Designing a minibinder against an ABM domain-containing protein from Actinomycetes

Target sequence: MSTLVTAELFAQPGRGDDVAQLLLDILGESLKHEGCEDIRILRDQNDPDHVTGLTQWTEAHHYTDYLAWRTERGFTATFEAMLTRPLVLHYYDELYHGQGVAARNEQA

Starting binder sequence: MSWEERAKTISDPEARAAAERLIRRAARKIPDEAERDRSLRMYLLVIEEFVRYGGSRAALRRFVRELDRRD

Co-folded model of the target and the binder:
């Protein structure tokens, strides 16, 4: 049903915080985009310059529409200037999603 | 490989024409070569993703139209 999209950003050495902050700054608008269901911004524990947007969308075209919208505003070119390689996109079908016991610890 | 050569690999004729149009526009509108290359990399990625993941023709046309409106 939902499509998950990972956008891996490989920041130039020392630029991981800049990349992460740029993503955090735009989250409010991203979350309002048609079809957006969830966003997580991730940092690789073994590489502070490796930042990933893990996003969930009703359908894949919602993400491609969203990316187009960011690109026409010039935002994605700004990211590209901070990266050692082009951003890496992967689209996934969600085969399973479950909640573990630890996630319900809000009862504590 | 040039941006024009990459655009020619796009299988959908309308998407290919859009990419070619944006390449010409970027050459005219973005004088800094590095900025132009970064922008074109993203423009072609977007168009290629529309083709790959079944983006609508209306969305593709809107993308091109919005870029044409930019100063």
């Amino acid at each position: 049903m939902s499509t998950l999209v990972t956008a891996e950003l490989f920041a130039q050495p020392g630029r991981g915080d800049d990349v992460a902050q740029l993503l955090l700054d735009i989250l409010g608008e991203s979350l309002k985009h048609e079809g957006c269901e969830d966003i997580r911004i991730l940092r690789d524990q073994n590489d502070p310059d490796h930042v990933t947007g893990l996003t969930q969308w009703t359908e894949a075209h919602h993400y491609t529409d969203y990316l187009a919208w960011r690109t026409e505003r010039g935002f994605t070119a700004t990211f590209e200037a901070m990266l050692t390689r082009p951003l890496v996109l992967h689209y996934y079908d969600e085969l399973y999603h479950g909640q573990g016991v630890a996630a319900r610890n809000e009862q504590a | 490989m040039s941006w024009e050569e990459r655009a020619k690999t796009i299988s959908d004729p309308e998407a290919r024409a859009a990419a070619e149009r944006l390449i010409r526009r970027a050459a005219r509108k973005i004088p800094d070569e590095a900025e132009r290359d970064r922008s074109l990399r993203m423009y072609l990625l977007v168009i290629e993703e529309f083709v790959r993941y079944g983006g609508s023709r209306a969305a593709l046309r809107r993308f091109v139209r919005e870029l044409d409106r930019r100063d």

All structures and binding effects described here were computed, and confirming them would take experiments.

1. The first variant combined S39T, E49N and E66K. Binder S39 grazed target A77, E49 packed against target T64 and Y91 and hydrogen-bonded to the latter, and E66 lay against target E72. Binding was predicted to be stronger, and all three changes were kept. T39 and N49 made only light contacts, while K66 still touched target E72. Removing the repulsion between glutamates may have helped, though no change was tested alone.

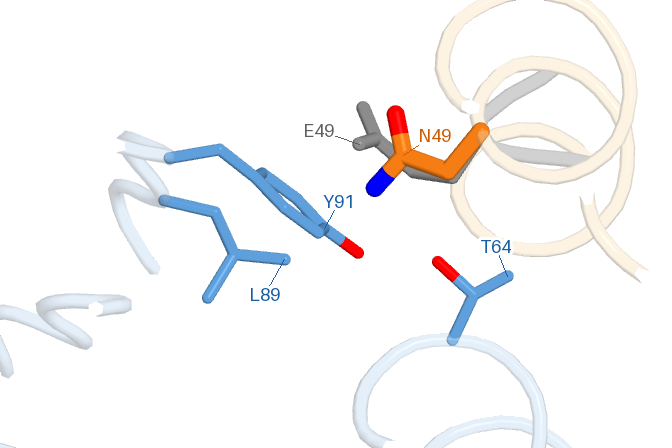
Binder change E49N is shown near target T64, L89 and Y91, with the old side chain gray, the new one orange and target residues blue. The close-ups each come from a single predicted structure, whose polar contacts are dashed; the text goes by what most predictions agree on, which may be fewer bonds.

2. Next came R41F, S56T, A59K and K66E. Binder R41 formed a salt bridge with target E80 and touched P86, S56 and A59 grazed target D65, and K66 met target E72. Predicted binding improved, making this the best design so far. F41 packed on target P86, T56 lost contact, and K59 bridged to target D65. The new ion pair and nonpolar packing perhaps outweighed the lost bridge and restored repulsion.

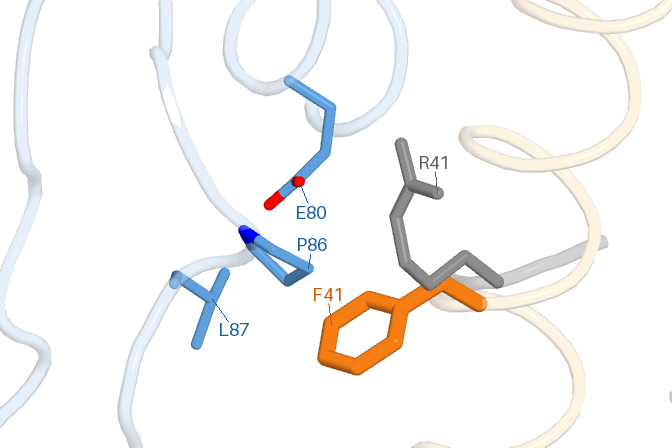
Binder change R41F is shown near target E80, P86 and L87.

3. F50T, R62F and R70K altered binder residues that packed on target T64 and A68, bridged to E72, and hydrogen-bonded to the E72 backbone, respectively. The prediction was a regression from the best design so far. T50 only brushed target T64, F62 could not pair with a charge, and K70 lost contact. Binder K59 also lost its salt bridge, so weakened polar interactions may have contributed.

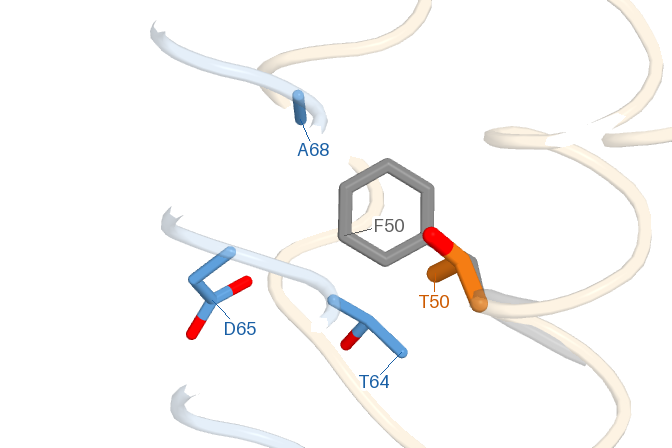
Binder change F50T is shown near target T64, D65 and A68.

4. F50I and E66K replaced the binder ring lying on target T64 and A68 and the glutamate beside target E72. Together they were expected to improve binding, and both were carried forward. I50 made little contact, but K66 formed a salt bridge with target E72, and binder Y53 gained a backbone hydrogen bond with target H61. Turning repulsion into attraction was a plausible contributor.

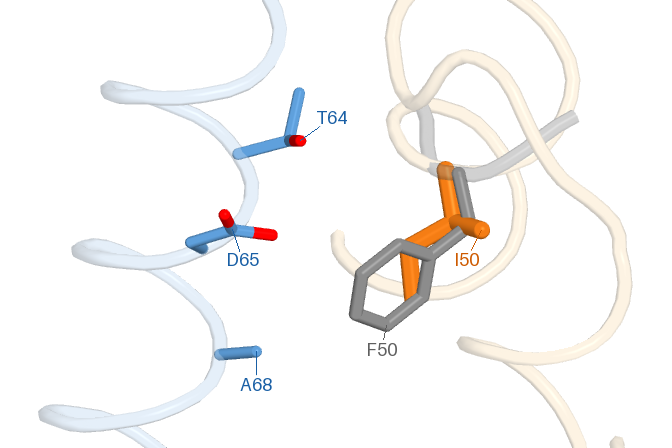
Binder change F50I is shown near target T64, D65 and A68.

5. This variant carried N49S, K66E and R70E. Binder N49 by now hydrogen-bonded to target Y91, while K66 and R70 held the side chain and backbone of target E72. Modelled binding was about unchanged, and the changes were not kept. S49 packed only on target T64, and all three polar interactions disappeared. The contacts did not explain this tolerance, which suggested that none of those interactions was essential.

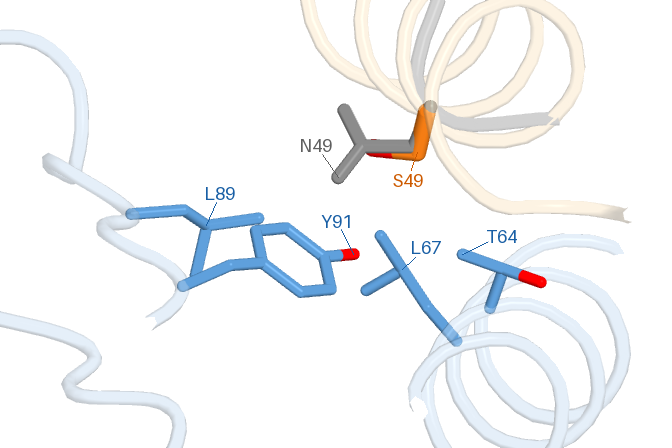
Binder change N49S is shown near target T64, L67, L89 and Y91.

6. R38F, F41R, V46M and G54E were made together. Binder R38 touched target E80 and A81, F41 covered target E80 and P86, V46 sat against target L67, A68 and T71, and G54 skimmed target H61 and T64. Predicted affinity worsened greatly. R41 bridged to target E80 and E54 hydrogen-bonded to T64, but the binder shifted, pulling M42 off target T76 and E80. The added bulk may have disturbed the fit.

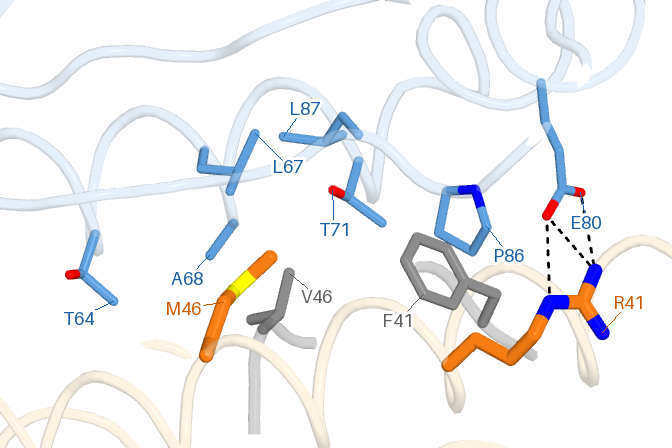
Binder changes V46M and F41R are shown near target T64, L67, A68, T71, E80, P86 and L87.

7. G54Q and F63N changed the binder's loop glycine near target H61 and T64 and its ring against target A68, T71 and E72. Binding was predicted to be far weaker than for the best design so far. No reliable arrangement of the complex emerged. Asparagine probably could not replace the ring's broad surface, and the loop may have needed glycine's flexibility.

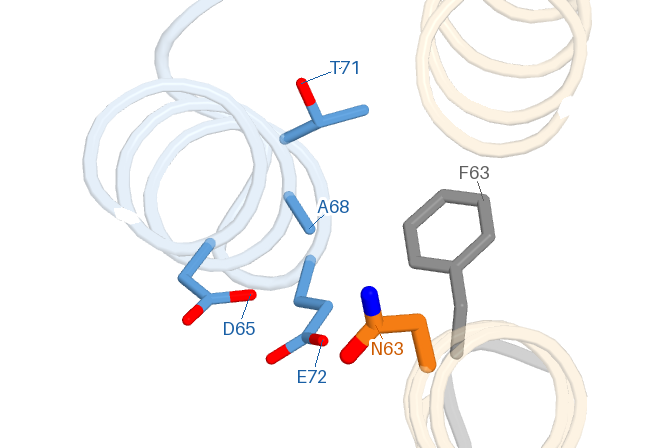
Binder change F63N is overlaid on the earlier design's pose near target D65, A68, T71 and E72.

8. The next changes were L45R, N49I, Y53I and K59H. Binder L45 nestled against target L67, L87 and L89, N49 and Y53 both touched target T64 and Y91, and K59 bridged to target D65. Computed binding deteriorated sharply. The binder could not be placed with confidence. Putting a charge among leucines was one likely cost.

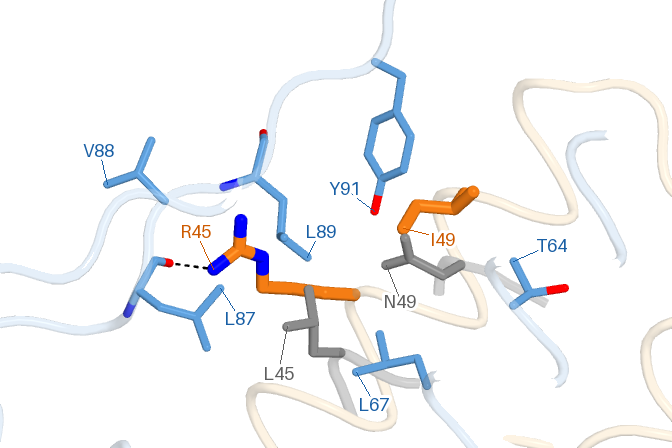
Binder changes L45R and N49I are shown near target T64, L67, L87, V88, L89 and Y91.

9. Y43L, V46F, Y53F and L67Y were combined. Binder Y43 touched target T71, V46 met target L67, A68 and T71, Y53 lay on target A60, T64 and Y91, and binder L67 touched target E72. The model indicated a large regression. Docking was too uncertain to assign contacts, although a ring in place of the compact valine might have crowded the interface.

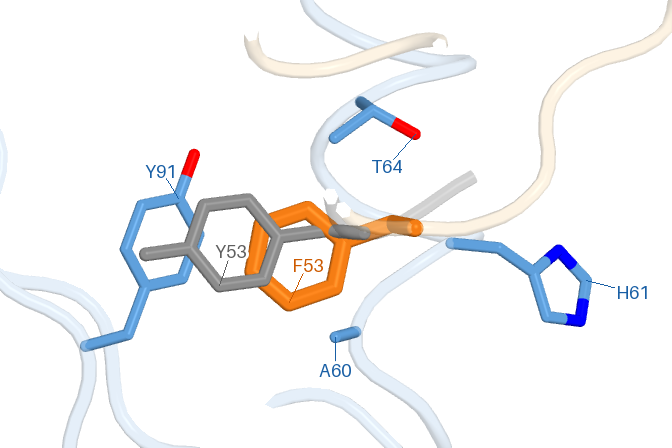
Binder change Y53F is shown near target A60, H61, T64 and Y91.

10. This variant carried L45S, I50A, G54Q and K66Q. Binder L45 contacted the target leucines, I50 and G54 grazed target T64, and K66 paired with target E72. Binding was expected to be severely compromised. No dependable pose was found. Serine, being small and polar, would presumably have left the leucine patch poorly covered.

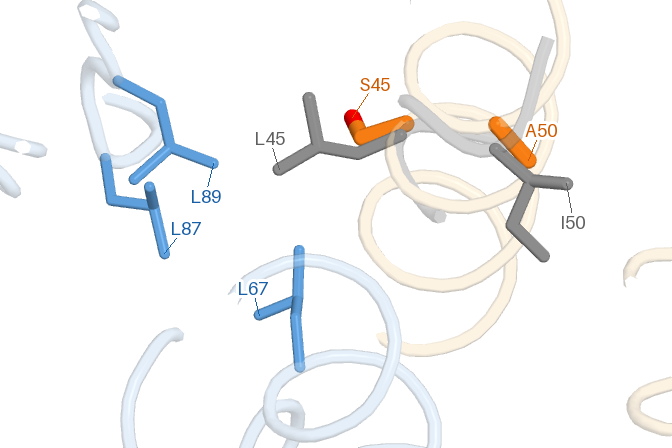
Binder changes L45S and I50A are overlaid on the earlier design's pose near target L67, L87 and L89.

11. M42A, Y43F and F63Y altered binder residues touching target T76, E80 and L87, target T71, and target A68, T71 and E72, respectively. The variant showed reduced binding in the prediction. A42 reached only target T76, F43 kept its contact, and Y63 hydrogen-bonded to target E72 but left A68 and T71. The new bond apparently did not repay the lost packing and the loss of binder K59's salt bridge.

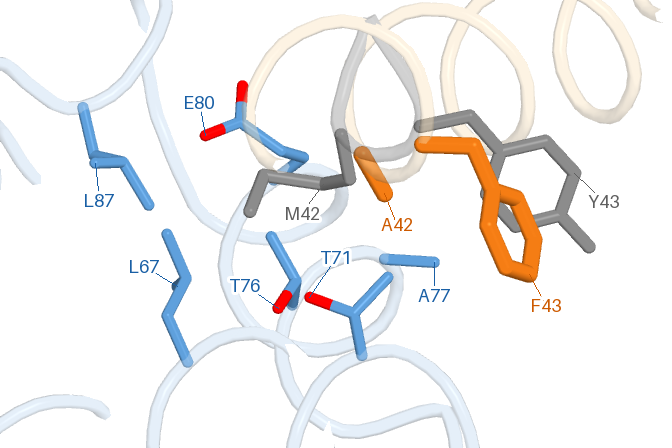
Binder changes M42A and Y43F are shown near target L67, T71, T76, A77, E80 and L87.

12. Y43M, G54E, K59M and L67F followed. Binder Y43 rested on target T71, G54 skimmed target H61, K59 engaged target H61 and D65, and binder L67 met target E72. Predicted affinity fell steeply. The binder's position was unresolved. Methionine could not have kept the salt bridge, and E54 might have brought an unfavorable charge near target D65.

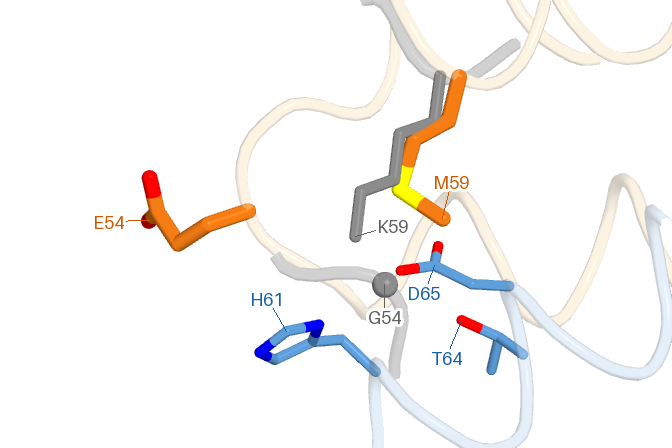
Binder changes K59M and G54E are overlaid on the earlier design's pose near target H61, T64 and D65.

13. This variant combined F41R, M42F, Y53H and K66E. Binder F41 and M42 packed around target E80, Y53 spanned target A60, H61, T64 and Y91, and K66 bridged to target E72. Much weaker binding was predicted. R41 paired with target E80, F42 kept methionine's partners, and E66 faced a like charge. H53 retained only target Y91, a plausible cost, since E66 had been tolerated earlier.

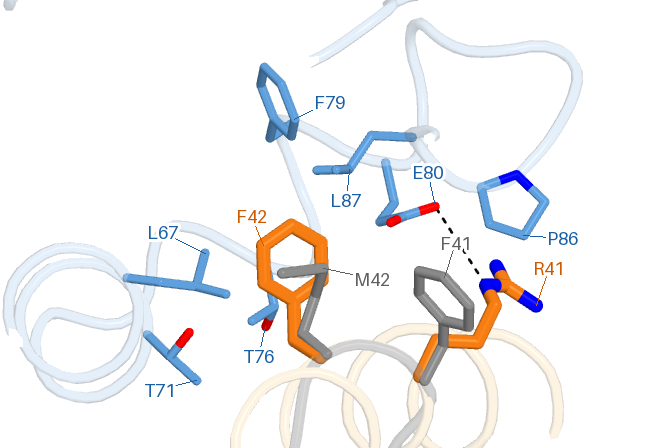
Binder changes M42F and F41R are shown near target L67, T71, T76, F79, E80, P86 and L87.

14. V46I, Y53F, F63M and L67I were all conservative changes. Binder V46 and F63 shared target A68 and T71, Y53 reached target A60, H61, T64 and Y91, and binder L67 touched target E72. Modelled binding deteriorated greatly. I46 kept its partners, but F53 held only target Y91, and M63 and I67 lost steady contact. Shape evidently mattered as well as hydrophobicity.

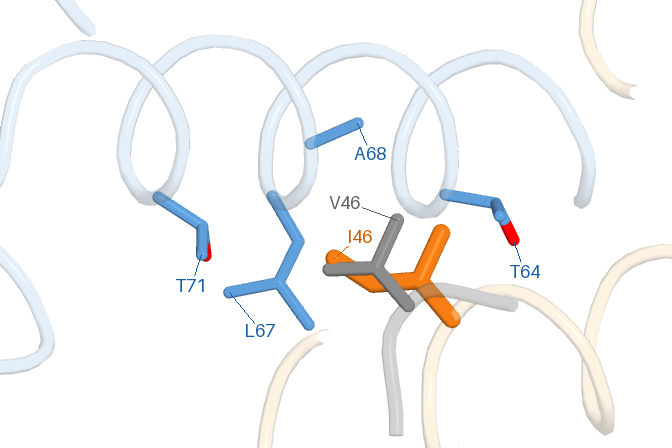
Binder change V46I is shown near target T64, L67, A68 and T71.

15. Y43T, L45A, Y53K and A58E were tried together. Binder Y43 packed on target T71, L45 on the target leucines and Y53 on target A60, T64 and Y91, while A58 made no lasting contact. The computed result was a major regression. The complex had no trustworthy geometry, perhaps because so much packing surface had been removed at once.

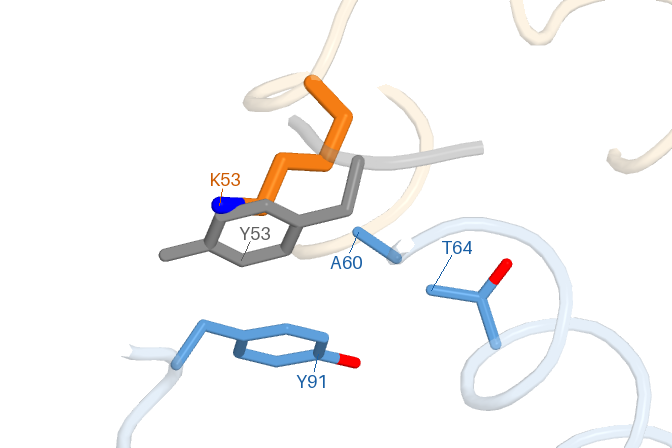
Binder change Y53K is overlaid on the earlier design's pose near target A60, T64 and Y91.

16. This variant carried T39M, F41E, G54N and K59T. Binder T39 brushed target A77, F41 covered target E80 and P86, G54 lay near target H61, and K59 bridged to target D65. Binding was expected to suffer. M39 packed on target A77, E41 kept only P86, N54 grazed H61, and T59 hydrogen-bonded to D65. Losing the ion pair and placing an acid near target E80 may both have hurt.

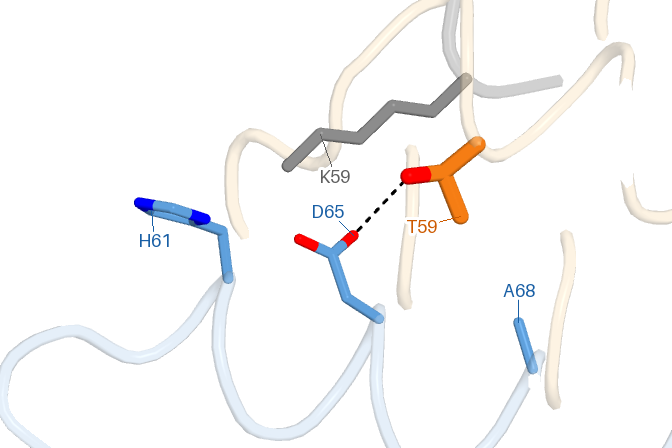
Binder change K59T is shown near target H61, D65 and A68.

17. F41S, L45A and K66R changed binder residues contacting target E80 and P86, the target leucines, and target E72, respectively. The variant showed greatly reduced predicted binding. R66 preserved the salt bridge, but S41 scarcely reached target P86 and A45 lost contact. Lost nonpolar packing was the likeliest cause.

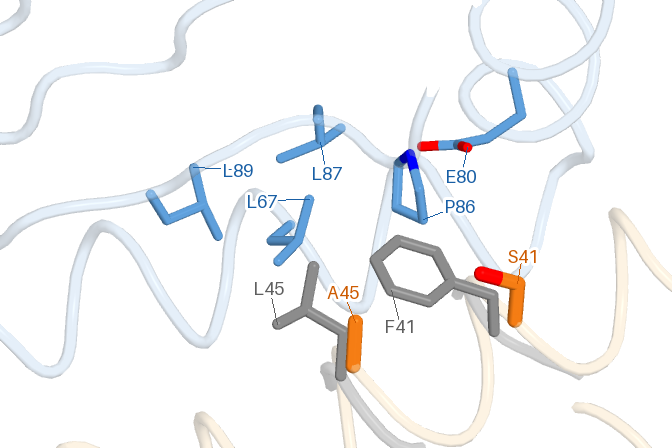
Binder changes F41S and L45A are shown near target L67, E80, P86, L87 and L89.

Variant 4 was the best overall, with a confidently modelled interface and far better predicted binding than the start. It carried S39T, R41F, E49N, F50I, S56T, A59K and E66K.

Final binder sequence: MSWEERAKTISDPEARAAAERLIRRAARKIPDEAERDRTLFMYLLVIENIVRYGGTRAKLRRFVRKLDRRD

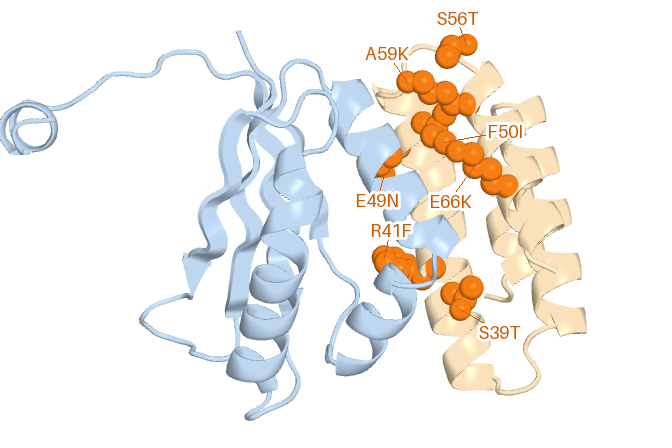
The final complex is shown with the target pale blue, the binder pale orange and side chains differing from the start as orange spheres.

Although changes were always tested in groups, the predictions favored a closely fitted nonpolar core. On the binder, this meant leucine at 45 against target L67, L87 and L89, phenylalanine at 41 over target P86, methionine at 42 reaching target T76, E80 and L87, and compact valine at 46 against target L67, A68 and T71. They also favored tyrosine at 53 across target A60, T64 and Y91, phenylalanine at 63 against target A68, T71 and E72, and glycine at 54.

At the edges, the predictions favored binder lysine at 59 opposite target D65. Lysine at 66 opposite target E72 and a small polar residue at 49 also suited the target, though these positions appeared more forgiving. They disfavored shrinking or charging binder positions 41 and 45, enlarging 46 or 54, and replacing the rings at 53 and 63, even with similar side chains.